Student: What is the target, and where does the binder sit?

Tutor: It is a class IV adenylate cyclase from Fervidicoccus, possibly just one domain. The site combines a helix with neighboring strands and loops. The structures and binding effects here are all model predictions, so experiments might tell a different story.

Student: The target sequence is MEVEIKLKVYESELKRLKESLSKQCVQLEEAELVDYYLSHPCYDMAERDEALRLRVKRANTKEEAELTYKGKRIEEKGVKSREEISVSVSDWANLLNILKAVGFIDFAKVRKVRIDFDCYSYKISLDRVDDLGTYVEIEGKNDCNADCILAVLKKLNIQGEVEKRTYLELILSTRSGNGQK

The starting minibinder is LSTKKERNKARLGWGRRRLKEEFPEAFDSIMAEFESDEEAAEFLGRLFGLTDEDLEEDERRRRRQ

The predicted pose of the binder on its target:
């Protein structure tokens, strides 16, 4: 079971972390991620707390695509989880056309530029997310659970505030015209 | 009327409650890693975005009990 935390940060913190992490971790390729979120009138994904995501990843001259089903978020004994089923997609435009032909709707899109750092027992993602701003995500690997991740926040002195909402939830809240701003 | 010391104590109290609520299984281990109450208050306050307004509202709520 992997544990993940998302932090809203300032741009300056993202730049500081990029420099710091490049000295301690293996920097992976910077990529553009375009996520298309899909639903169906007869099976409302968001209402069920489920997600169907077509991710198109572009890095340098390479393009890869992946379709992912994310199951309902479950919390048992303080452990949060959700089922994920993924498949690589060789022709994502045609896949999208097929899904639309049987009634799926692409109801939201999230675009971000991400740099991943492999820090062995955990992974750190530095995200610039269109319309939302800059974020840091920390994912524990293997036996790196919540206390491990919080210790990493302390060790790296990451200046950010916990954000519990997904990027999809954040995007949808801005589009609803919610006056909570 | 709050001093810096009083604000840090309030921030620590609120931060500990938020930490226990949101990360219950990590509470004991992370709290043990702080060398002072001041360090813990600063870390938890930043992590949960606790403003002075939040602290004043929490103080008012607790006084009514």

How do they meet?

Tutor: The target offers A146, D147, L150, A151, L153 and K154 on the helix, I5 on a strand, and a loop including Q159 to V162 and K164. Binder residues F23, A26, I30, F34, F43 and L47 lie against this surface, while E22, E39 and R46 make polar contacts. Each step is compared with the template, the best design so far.

Student: What do F23W and E33M do together?

Tutor: The pair is predicted to bind better. In a binder loop, W23 keeps the phenylalanine's contacts with target I5 and L150 and also reaches A146. In helix 2, E33 only grazed target A151 and K154, whereas M33 rests against both and L150. Larger or less polar side chains plausibly cover this hydrophobic patch more fully, though neither mutation can be credited alone. Both enter the template.

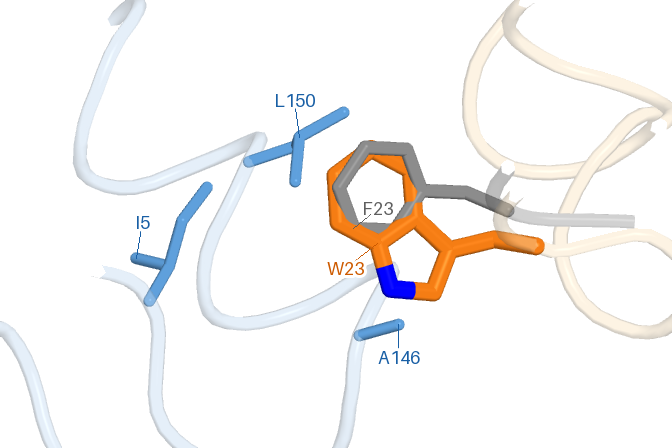
F23W beside target I5, A146 and L150, with the old side chain gray, the new one orange and target residues blue. Only one of the repeated predictions is pictured each time, with dashes for its possible hydrogen bonds; the text counts only contacts that most of the models share.

Student: What about F43M, in helix 3?

Tutor: It is predicted to bind worse. Like F43, methionine touches target L153 and K154, and it even adds L150, but binder F34 loses K154 and A26 loses D147. A rigid ring may support this interface better than a flexible chain. F43 stays.

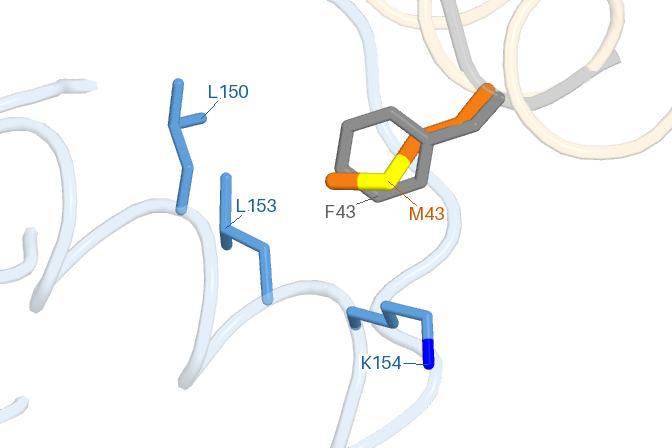
F43M with target L150, L153 and K154.

Student: And F43A?

Tutor: Predicted binding is far worse, and the model cannot place the binder reliably. A methyl group presumably leaves empty the space the ring fills against target L153 and K154. Both substitutions suggest a need for aromatic bulk.

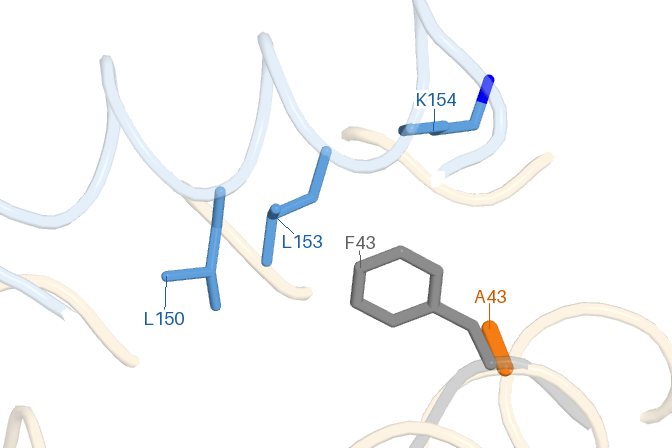
F43A overlaid on the template's pose, with target L150, L153 and K154.

Student: How does F48L fare, further along that helix?

Tutor: This variant is expected to bind worse. Either side chain only brushes target E161, so the contacts don't explain the loss. F48 remains.

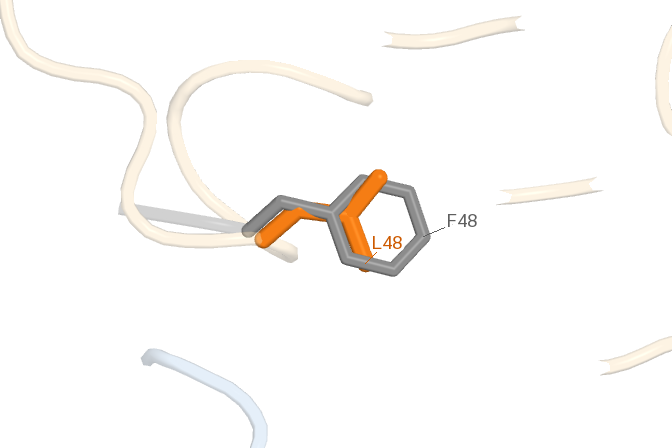
F48L, with no target residue close enough to be drawn.

Student: What happens with F34H?

Tutor: The prediction is for worse binding. Histidine in this binder loop still leans on target K154, but binder F43 loses touch with L153. The smaller, more polar ring may be a poorer neighbor for the surrounding hydrophobic side chains, so the template keeps F34.

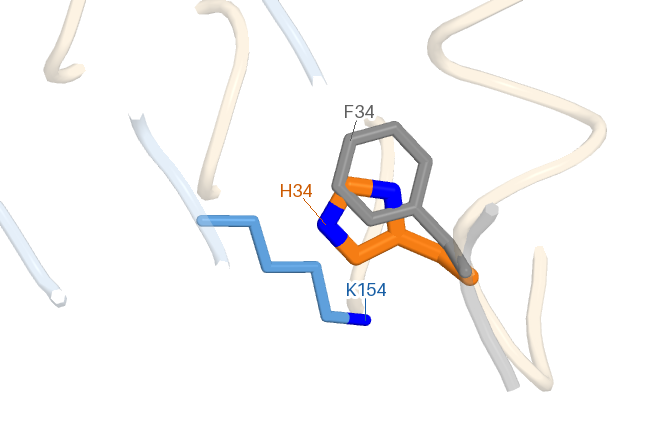
F34H next to target K154.

Student: Suppose F34E is combined with L47N?

Tutor: That design is predicted to bind far worse, with no dependable placement. In the template, F34 contacts target K154, while L47, in helix 3, nestles against V162 and shares a backbone hydrogen bond with it. Both hydrophobic side chains become polar, which probably weakens the packing, but their separate effects are unknown.

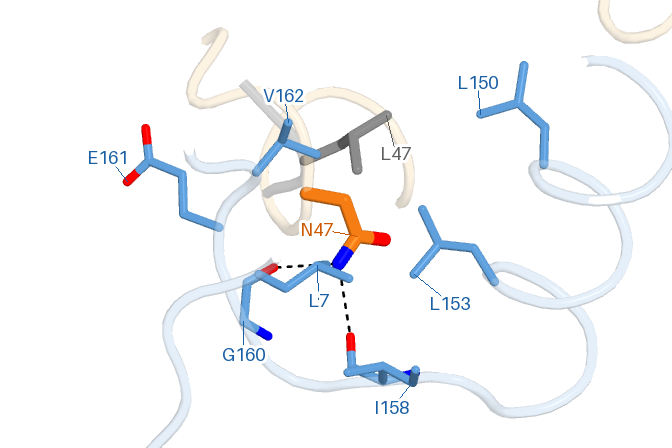
L47N among target L7, L150, L153, I158, G160, E161 and V162.

Student: And L19F with L47E?

Tutor: Binding comes out far worse in the prediction, and the binder's position is uncertain. L19, in helix 1, only skims target L150. Glutamate at 47 would put a charge where leucine meets V162, which is probably costly, although the larger F19 could also be responsible. Neither mutation is kept.

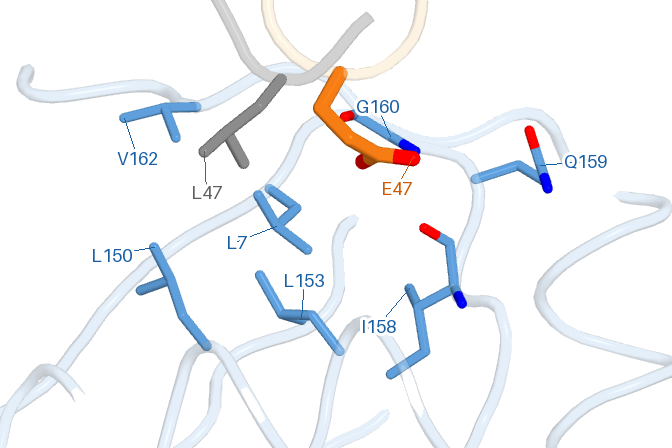
L47E overlaid on the template's pose, with target L7, L150, L153, I158, Q159, G160 and V162.

Student: What does E39F do?

Tutor: It is predicted to bind far worse, and no trustworthy complex emerges. E39, in helix 3, forms a salt bridge with target K154, which phenylalanine cannot replace. That lysine seems to want a partner for its charged tip as well as cover for its hydrocarbon stem.

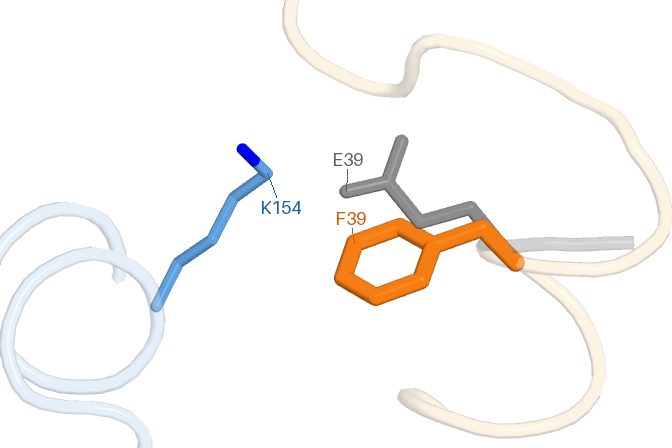
E39F overlaid on the template's pose, beside target K154.

Student: How about W14L, in helix 1?

Tutor: Here the design is predicted to bind better, and L14 joins the template. Neither residue touches the target consistently, so contacts offer no explanation. Leucine favors helices and might help the binder's own fold, but that is conjecture.

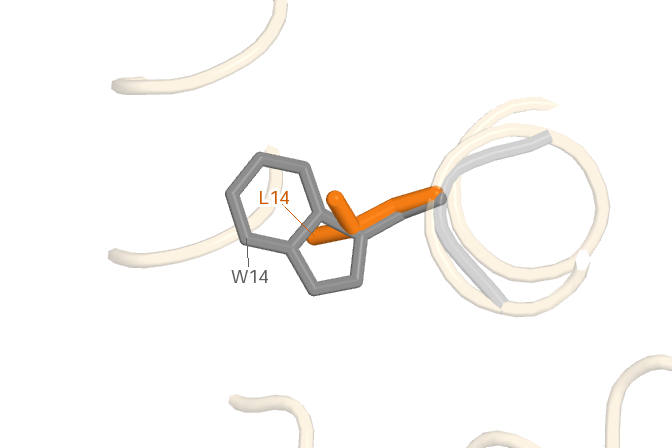
W14L, with no target residue near enough to be shown.

Student: What comes of S29Y with M33F, both in helix 2?

Tutor: Together they are expected to bind far worse, leaving the binding arrangement unresolved. S29 sits against target D147, and M33 fits along L150, A151 and K154. Aromatic rings may crowd the space between the helices, though either one could be the cause. The template is unchanged.

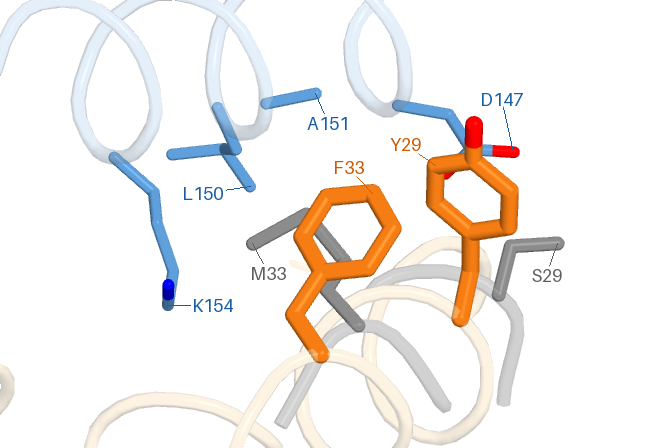
S29Y and M33F with target D147, L150, A151 and K154.

Student: What about R46G, in helix 3?

Tutor: Predicted binding is about the same. R46 lies against target Q159 and hydrogen-bonds to it, whereas glycine merely grazes G160 and E161. That bond apparently adds little, perhaps because water can satisfy the same polar groups. R46 stays.

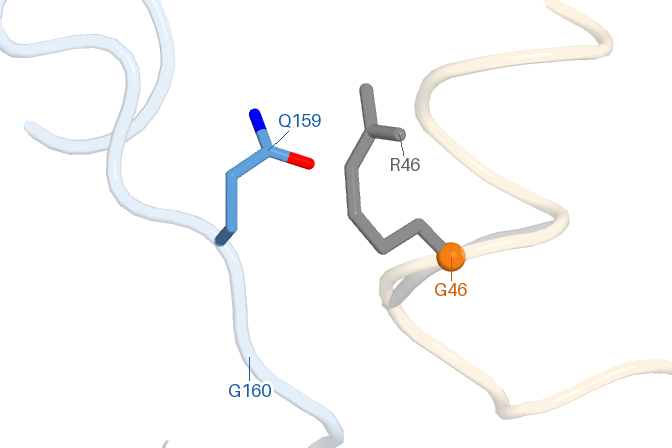
R46G near target Q159 and G160.

Student: And R46N?

Tutor: Again, the predicted binding hardly moves, and the template stands. Asparagine loses the hydrogen bond and has only glancing contact with target Q159, G160 and E161. Both variants suggest that a long, positive side chain is optional here.

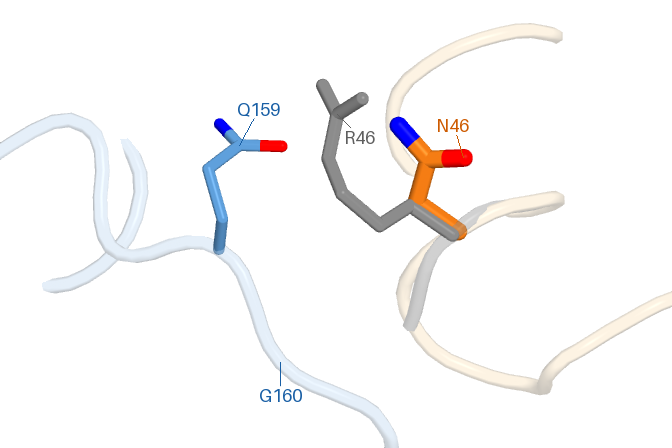
R46N near target Q159 and G160.

Student: Where does A26D lead?

Tutor: To a design predicted to bind better, which becomes the template. In helix 2, A26 touched target D147, while D26 rests on A146. Its negative charge is close to that of D147, which should be unfavorable, but binder S29 gains a hydrogen bond to D147. A small adjustment in fit may outweigh the repulsion.

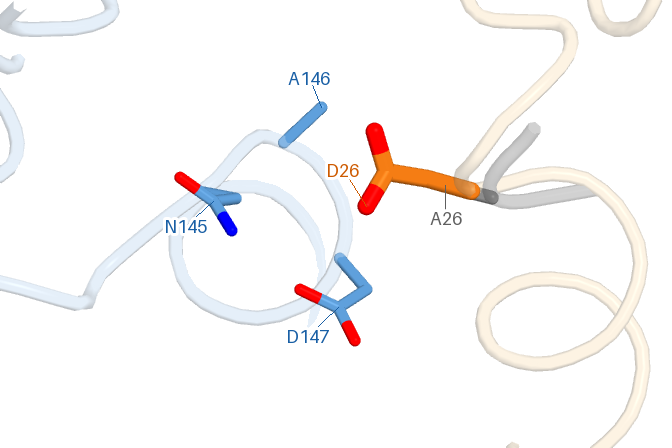
A26D with target N145, A146 and D147.

Student: What is the effect of F48K?

Tutor: It is predicted to bind far worse, without a credible docked position. F48 hardly reaches target E161, so lost target contacts cannot explain this. Since leucine also falls short, the ring may support the binder's own structure, with a charged replacement more disruptive than a hydrophobic one.

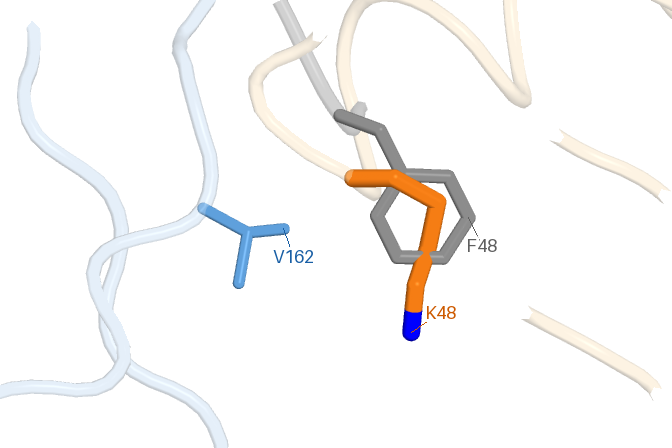
F48K near target V162.

Student: And G49L, in the loop after helix 3?

Tutor: The model predicts far worse binding. Glycine brushes target E161, and leucine brushes V162 as well. Binder F43 gains L150, and R46 gains a hydrogen bond to the I158 backbone, but E22 loses its salt bridge with K164 and W23 loses I5. Glycine permits backbone angles that leucine resists, so the mutation may shift how the binder sits. G49 is retained.

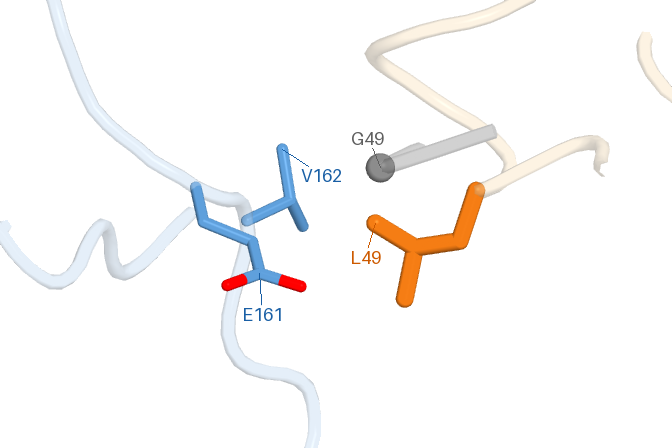
G49L with target E161 and V162.

Student: How does I30W turn out?

Tutor: This one is expected to bind far worse, and the model finds no convincing fit. I30, in helix 2, is tucked against target A146, D147 and L150, where tryptophan is probably too large. I30 stays.

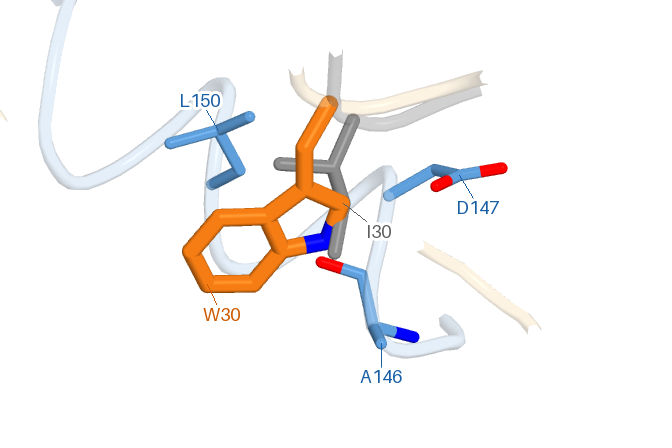
I30W with target A146, D147 and L150.

Student: Which design is best overall?

Tutor: The one carrying W14L, F23W, A26D and E33M. It is predicted to bind far better than the start, and its modelled interface is confident. Its sequence is LSTKKERNKARLGLGRRRLKEEWPEDFDSIMAMFESDEEAAEFLGRLFGLTDEDLEEDERRRRRQ

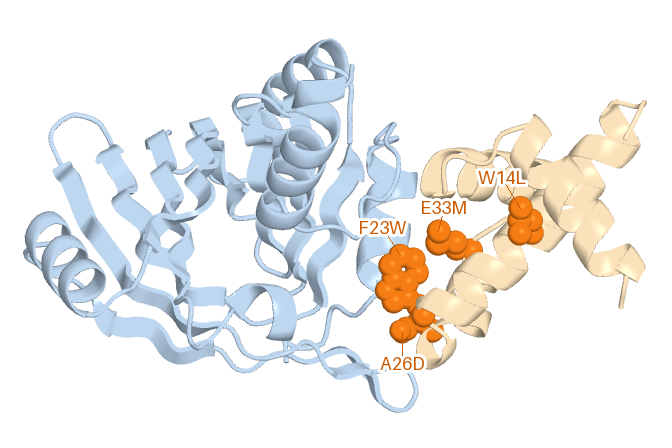
The final complex, with the target pale blue, the binder pale orange and side chains that differ from the start as orange spheres.

Student: So what does this target want from a binder?

Tutor: The predictions favor well-fitted hydrophobic cover around target L150. That means a large ring at binder 23 reaching I5 and A146, compact I30, flexible M33, aromatic F43 against L153 and K154, and L47 against V162, although the evidence for 23, 33 and 47 comes from paired mutations. Around that patch, they favor acidic E39 for target K154, and the best design also pairs E22 with K164 and has S29 hydrogen-bonded to D147 alongside D26. L14, F34, F48 and G49 are preferred over the alternatives tried, even with little direct contact, while position 46 is tolerant.

The predictions argue against shrinking F43, removing the charge at 39, replacing G49 with a bulky residue or crowding helix 2 with rings, and, less certainly, against making 47 polar.